The target is the stress responsive alpha-beta barrel from Alteromonas.

Target sequence: MTDIKRRQFVTSAGALASFAVLPASASSPSSLPSASAKSSSMKNSMLPPILHMVYFWLNNPGSNEDRAKLIAGLESLKAIPQIHSLHIGVPANTLKRDVIDNSFDVSELMFFESIEAQNEYQSHPIHKQFVEQCSDLWRKVIVRDSVSV

Starting minibinder: SFEEEMDKILEDFIEAYFESLEAFDRAFKENMKYLDKREKMYERKLKWLLEDPDNPNLQLQIEVAERRLKRVKELKEQLKQIYKAGKEEARRNQ

Folding the sequences together gives this model.
């Protein structure tokens, strides 16, 4: 009875052709392979040549919940084998100096063995899932890639 | 997920009509305010991202933001159509 009235209302509103009523599915299969980021804990004395530096500004500055969600998303990237090493941070509580830009909310630093390894990271399914799940958390991102001399 | 959130907004809005006209009016106002805020967020993000449109580090973010902006705009139009029809239906039943 209630579903019949709802269907009649939706049909009379002319919305049936312009929207799909999707069932509320709470079950999402875990799309993350549960692979530990092995071997990245043993660094040689020479750093890999590609440094990928990323700084994020949250849509809700000061939201500890949103910051924690972004950090958790960045942690999931550790399963990507092409990443040599990953540092996730927040502005450090060092001495205040005018040259220090502490305006970001979260930082991500990655080393790669090559430009090809970084390209494989960019197209990796885990990275795509990170962007899908987390990109609404930030209003601004700055990326700087550098190569060692 | 984003799509689950958009679907829930639509479903809860339809349910509000069957609760009361006051709930329907309140849900419309609150949902449109939220979706306007969401739309402005994606527009602002795309403005930043498209300052460097060929940057391969940003391509996936551009794709996601464009897709979500389109979905939010479509949902806003759906809510307006449903709201108009619901107000007309309520008038006929007075």
């Amino acid at each position: 009875m209630t579903d019949i009235k709802r269907r009649q209302f939706v049909t009379s509103a002319g919305a049936l052709a312009s929207f799909a009523v999707l069932p509320a599915s709470a079950s999402s299969p875990s799309s993350l392979p549960s692979a530990s980021a092995k071997s990245s804990s043993m660094k040689n004395s020479m750093l890999p040549p590609i440094l990928h530096m990323v700084y994020f500004w949250l849509n809700n500055p000061g939201s500890n919940e949103d910051r924690a969600k972004l950090i958790a998303g960045l942690e999931s990237l550790k399963a990507i084998p092409q990443i040599h090493s990953l540092h996730i941070g927040v502005p450090a509580n060092t001495l205040k100096r005018d040259v220090i830009d502490n305006s970001f909310d979260v930082s991500e630093l990655m080393f790669f063995e090559s430009i090809e390894a970084q390209n494989e990271y960019q197209s990796h399914p885990i990275h795509k899932q990170f962007v899908e799940q987390c990109s609404d958390l930030w209003r601004k991102v700055i990326v700087r890639d550098s190569v060692s001399v | 997920s984003f799509e689950e959130e958009m679907d829930k907004i639509l479903e809860d809005f339809i349910e509000a009509y069957f609760e009361s006209l006051e709930a329907f009016d309140r849900a419309f106002k609150e949902n449109m305010k939220y979706l306007d805020k969401r739309e402005k967020m994606y527009e602002r993000k795309l403005k930043w991202l498209l300052e460097d449109p060929d940057n391969p580090n940003l391509q996936l973010q551009i794709e996601v933001a464009e897709r979500r902006l389109k979905r939010v705009k479509e949902l806003k139009e759906q809510l307006k159509q449903i709201y108009k029809a619901g107000k007309e239906e309520a008038r006929r039943n007075q």

All structures and effects on binding described here came from computer prediction, not from laboratory measurement.

## Glycine 86

With glycine 86 changed to leucine, the binder's predicted affinity barely moved. In helix 3, the glycine had only grazed the target's Phe9, while leucine rested against the ring. However, the binder's Ile82 lost touch with that same ring, so one contact may simply have replaced another. The starting design remained the template.

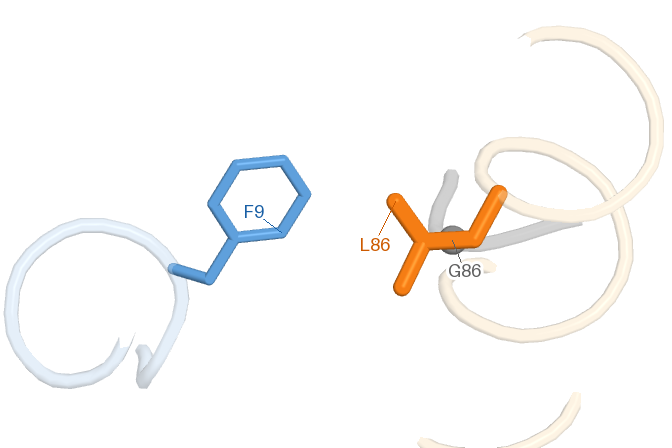
Glycine 86 to leucine beside the target's Phe9, with the old side chain in gray, the new one in orange and target residues in blue. Dashes in these pictures mark polar contacts in a single prediction; some don't hold up in repeat predictions, and the text doesn't count them.

## Tryptophan 48 and arginine 68

When tryptophan 48 became glutamine and arginine 68 became lysine, the model showed tighter binding. In helix 2, Gln48 kept the contact with the target's Lys140 and added a hydrogen bond to the backbone of Val141, on a target strand. In helix 3, Lys68 still bonded to the target's Glu132 backbone and paired with Asp136, but gave up the salt bridge to Glu132. Either substitution could have helped, and both entered the template.

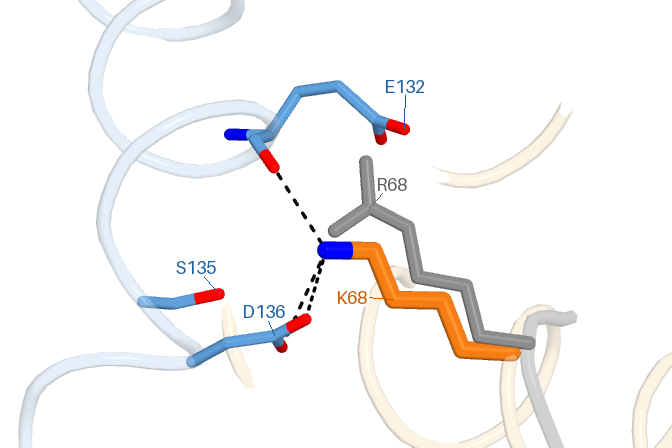
Arginine 68 to lysine, with the target's Glu132, Ser135 and Asp136.

## Phenylalanine 18

The predicted outcome of phenylalanine 18 to methionine, in helix 1, was essentially no change. The ring had touched the target's Met1, Lys5, Arg6 and Phe9. Methionine lay against Arg6 and Val10 instead, with a backbone hydrogen bond to Arg6. A flexible hydrophobic side chain apparently served about as well, and the template stayed as it was.

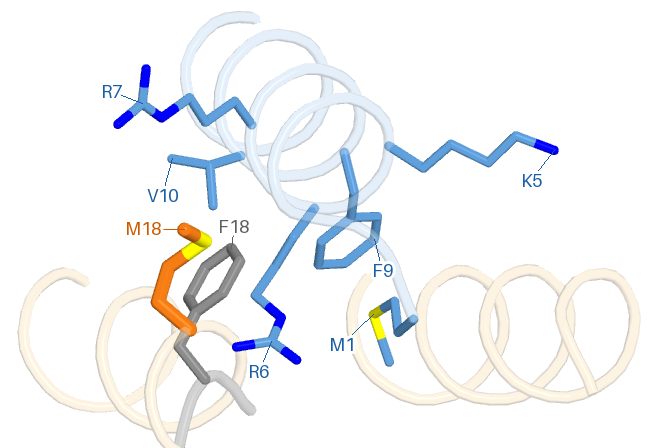
Phenylalanine 18 to methionine, near the target's Lys5, Arg6, Phe9 and Val10.

## Arginine 38 and glutamine 48

In the mutant combining arginine 38 to glutamine with glutamine 48 to arginine, both in helix 2, predicted recognition of the target was poorer. Neutral Gln38 lost the salt bridge to the target's Asp136. Arg48 bonded to the target's Arg139 backbone, abandoning Lys140 and Val141. The missing ion pair, or an extra positive charge near basic target residues, could explain the decline. Neither substitution was kept.

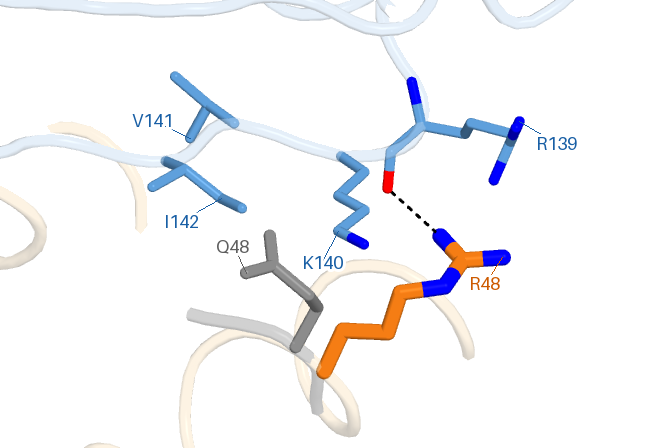
Glutamine 48 to arginine, beside target residues Arg139 to Ile142.

## Leucine 10 and glutamate 15

Under leucine 10 to alanine and glutamate 15 to glutamine, the modelled interface became neither stronger nor weaker. Both sit in helix 1. Leu10 had no consistent partner in this template, while alanine touched the target's Phe19. Residue 15 only brushed the target's Arg6 with or without its charge, so there was probably little to lose. The template was unchanged.

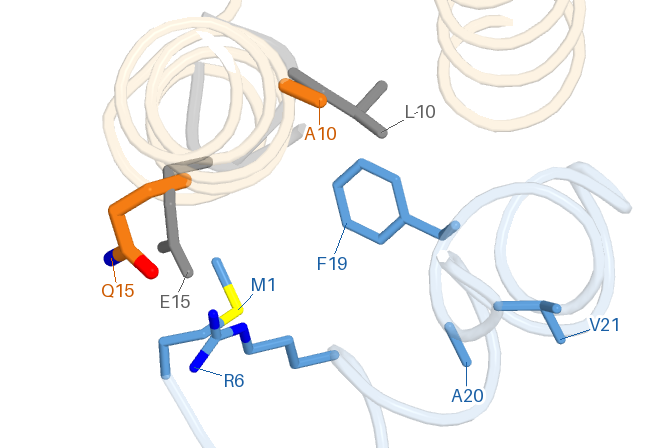
Leucine 10 to alanine and glutamate 15 to glutamine, with target residues including Arg6 and Phe19.

## Glutamate 3 and glutamine 48

Swapping glutamate 3 to asparagine and glutamine 48 to phenylalanine left an about equally good predicted binder. Residue 3, in helix 1, stayed clear of the target. Phe48 lay against the target's Lys140 and Val141 without glutamine's hydrogen bond, which suggests that nonpolar contact could stand in for that bond. Neither was carried forward.

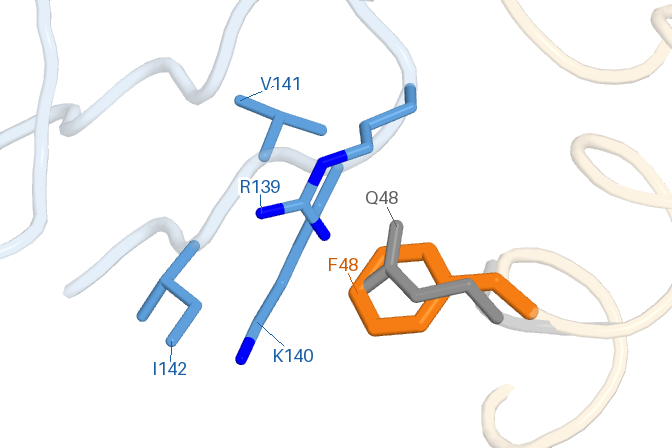
Glutamine 48 to phenylalanine, with target residues Arg139 to Ile142.

## Leucine 60

With leucine 60 changed to proline, predicted affinity fell. From helix 3, leucine had covered His127, Lys128 and Val131 on a target helix, whereas proline reached only His127. Proline also lacks the backbone NH used in helical hydrogen bonding, so local strain may have added to the lost packing. The template kept leucine.

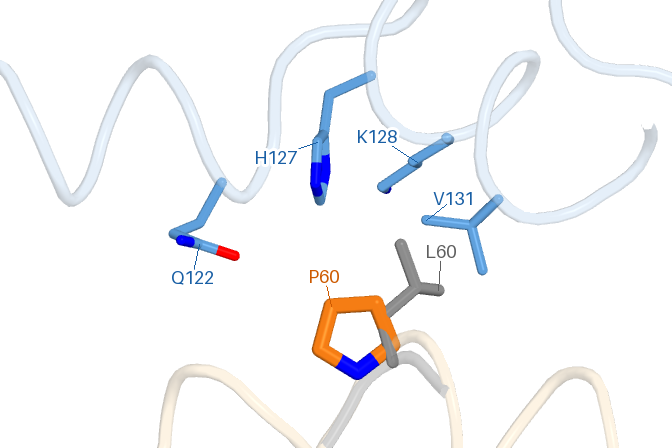
Leucine 60 to proline, facing the target's Gln122, His127, Lys128 and Val131.

## Positions 34, 41, 58 and 61

Introducing tyrosine 34 to lysine, methionine 41 to arginine, leucine 58 to methionine and glutamine 61 to tyrosine gave tighter predicted binding. In helix 2, residue 34 stayed off the target, and Arg41 only skimmed the target's Asn59, where methionine had touched both Asn59 and Asp136.

In helix 3, Met58 settled against the target's Val143, which leucine had hardly reached. Tyr61 lost glutamine's hydrogen bond to the target's Trp138 but spanned Val131, Trp138 and now Val141. Fuller coverage of this hydrophobic patch is a plausible explanation, though no substitution was tested alone. All four joined the template.

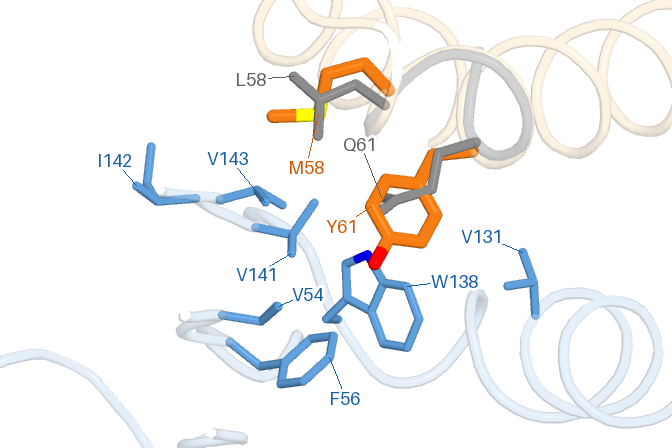
Glutamine 61 to tyrosine and leucine 58 to methionine, with target residues including Val131, Trp138, Val141 and Val143.

## Positions 2, 18, 45 and 70

The predicted result of phenylalanine 2 to arginine, phenylalanine 18 to isoleucine, lysine 45 to methionine and lysine 70 to leucine was a large loss. The binder moved on the target. In helix 1, Arg2 lost a faint contact with the target's Asp136, and Ile18 left Arg6 and Phe9. In helix 3, Leu70 left the target's Phe19.

Lys45, in helix 2, had hydrogen-bonded to the backbone of the target's Ser135 and Trp138. Methionine still touched Trp138, but its side chain cannot donate such bonds. The blame could not be divided, and all four were dropped.

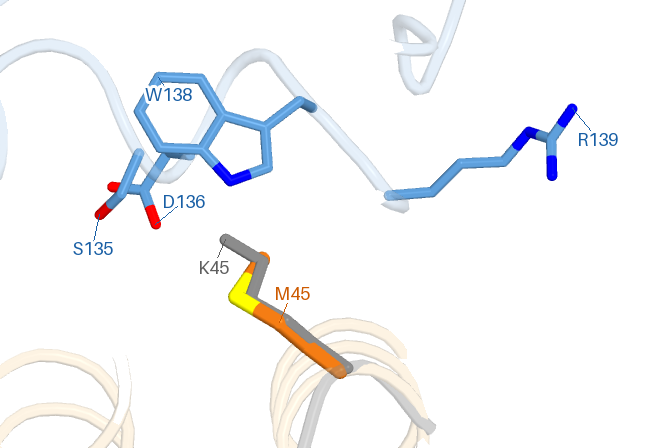
Lysine 45 to methionine, with the target's Ser135, Asp136, Trp138 and Arg139.

## Positions 18, 45, 55 and 57

In the mutant with phenylalanine 18 to leucine, lysine 45 to asparagine, asparagine 55 to serine and asparagine 57 to methionine, predicted recognition was far poorer. The binder again sat differently. Leu18 exchanged the target's Phe9 for Val10. The shorter Asn45 kept the bond to the target's Trp138 backbone but lost Ser135, and Ser55, in a loop, lost a slight contact with Val143.

Early in helix 3, Met57 touched a broader target surface, including His52, Val54 and Tyr121, but forfeited asparagine's hydrogen bonds to Gln118, Gln122 and Asp145. The added packing apparently did not offset the losses, and nothing was kept.

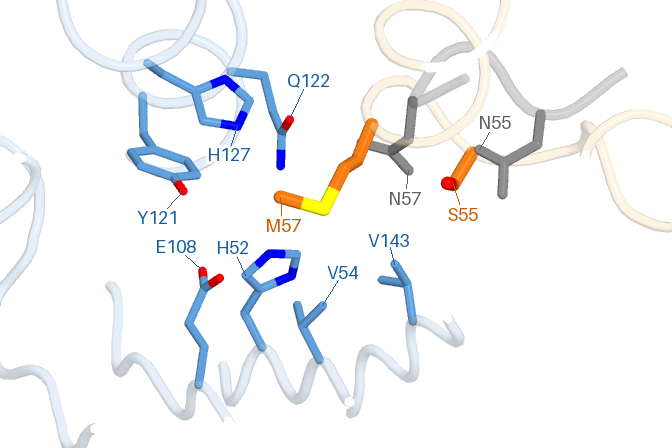
Asparagine 57 to methionine and asparagine 55 to serine, with target residues including His52, Tyr121, Gln122 and Val143.

## Asparagine 57 and leucine 60

Under asparagine 57 to leucine and leucine 60 to tryptophan, the modelled interface weakened. Leu57 merely touched the target's Gln122, losing all of asparagine's hydrogen bonds. Trp60 held on to the target's Lys128 and Val131 and added a bond to the Lys128 backbone. A nonpolar residue in the polar setting of position 57 seems the likelier problem, although tryptophan's bulk could also have mattered. Both were discarded.

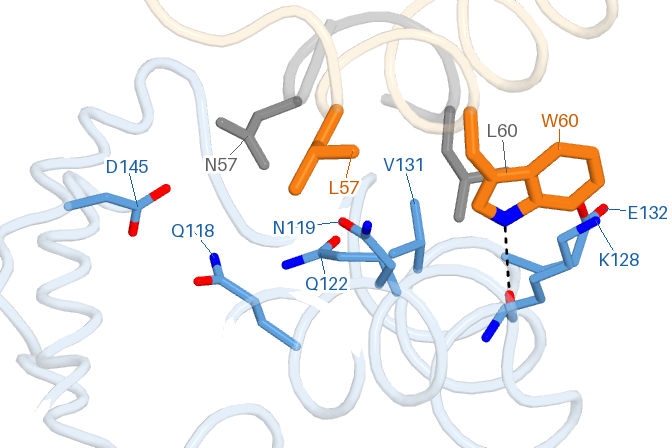
Asparagine 57 to leucine and leucine 60 to tryptophan, with target residues including Gln122, Lys128, Val131 and Asp145.

## Arginine 44

Swapping arginine 44 to lysine left the binder predicted to hold the target about as well as before. This helix 2 position kept its positive charge and had no lasting target contact in either form. Arginine stayed in the template.

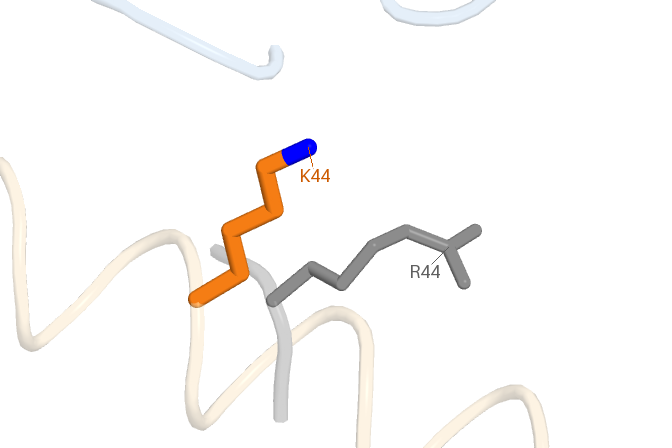
Arginine 44 to lysine, with no target residue close enough to draw.

## Positions 14, 67, 68 and 89

With isoleucine 14 to proline, arginine 67 to tyrosine, lysine 68 to glycine and glutamate 89 to tyrosine, predicted affinity dropped steeply. The model could not place the binder reliably, so its new contacts are unknown.

In the template, Ile14 had rested on the target's Phe9 and Val10, Arg67 and Lys68 had formed salt bridges with the target's Glu132 and Asp136 respectively, and Glu89 had no regular partner. Removing those charges probably hurt, and proline in helix 1 and glycine in helix 3 may have destabilized the fold. None was retained.

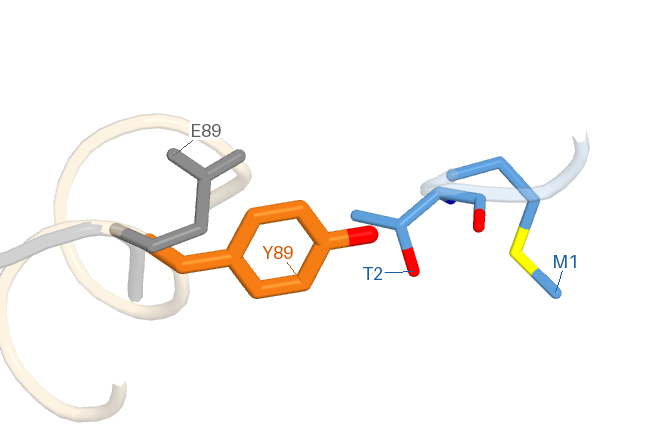
Glutamate 89 to tyrosine near the target's Met1 and Thr2, with the mutant laid onto the template's pose.

## Asparagine 57

Changing only asparagine 57 to serine produced tighter predicted binding. Serine gave up the hydrogen bonds to the target's Gln118 and Gln122, but kept the one to Asp145 and the contact with Val143. Nearby, the binder's Met58 reached the target's Val141, and its Leu60 regained the target's His127. A smaller polar side chain may have let helix 3 seat more snugly. This mutant became the template.

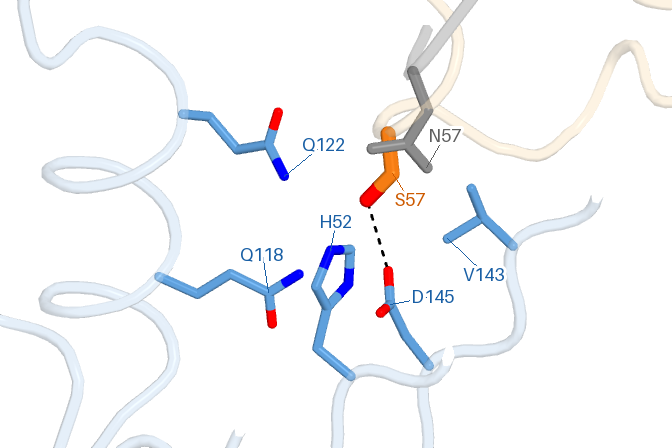
Asparagine 57 to serine, with the target's His52, Gln118, Gln122, Val143 and Asp145.

## Phenylalanine 18

The computed outcome of phenylalanine 18 to tyrosine was little change in binding. Yet the binder repositioned, and residue 18 no longer met the target's Met1, Arg6 or Phe9. Its helix 1 neighbours Ile14, Glu15 and Tyr17 also lost contacts. These changes do not explain the level result. Phenylalanine was kept.

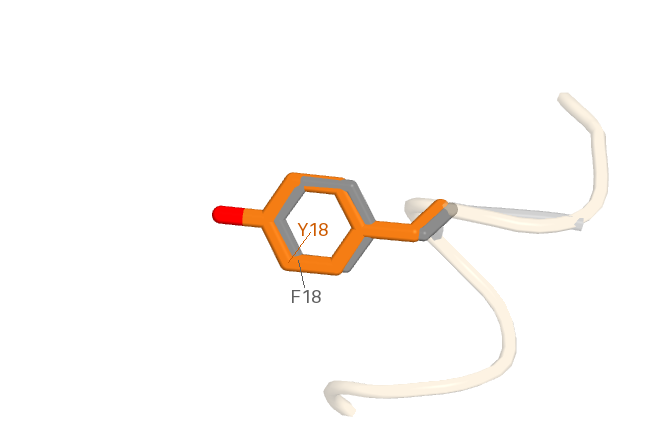
Phenylalanine 18 to tyrosine, with the old binder laid onto the new pose and no target residue near enough to draw.

## What the predictions favor

The best design was the Ser57 mutant, which also carried Lys34, Arg41, Gln48, Met58, Tyr61 and Lys68. It was predicted to bind far better than the starting design, with a confidently modelled interface.

Final sequence: SFEEEMDKILEDFIEAYFESLEAFDRAFKENMKKLDKREKRYERKLKQLLEDPDNPSMQLYIEVAERKLKRVKELKEQLKQIYKAGKEEARRNQ

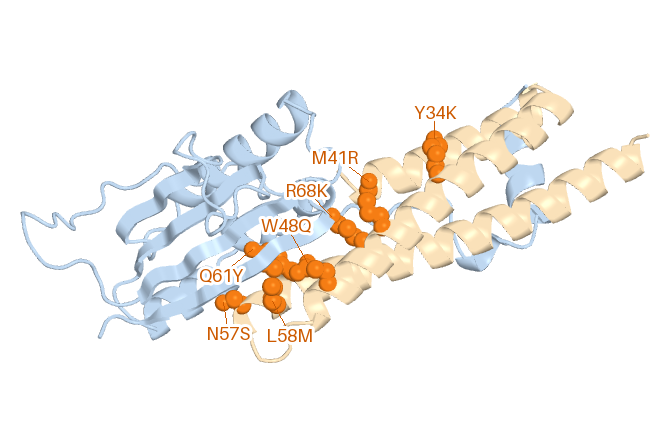
The final complex, with the target in pale blue, the binder in pale orange and side chains that differ from the start as orange spheres.

The predictions favored hydrophobic or aromatic side chains at binder positions 58, 60 and 61, covering the target's Val131, Trp138, Val141 and Val143. Beside them, position 57 did best with a small polar residue that bonded to the target's Asp145. The target's acidic Glu132 and Asp136 suited positive charges at binder positions 38, 67 and 68, while the binder's Lys45 supplied hydrogen bonds to the adjacent target backbone.

Binder position 48 accepted glutamine or phenylalanine. In helix 1, Ile14, Tyr17 and Phe18 gathered around the target's Phe9, though position 18 also tolerated methionine and tyrosine.

The predictions argued against proline at position 60. More tentatively, because these changes came in combinations, they disfavored nonpolar residues at 57, arginine at 48, replacing Lys45, removing the charges facing the acidic patch, and putting proline or glycine elsewhere in the contacting helices.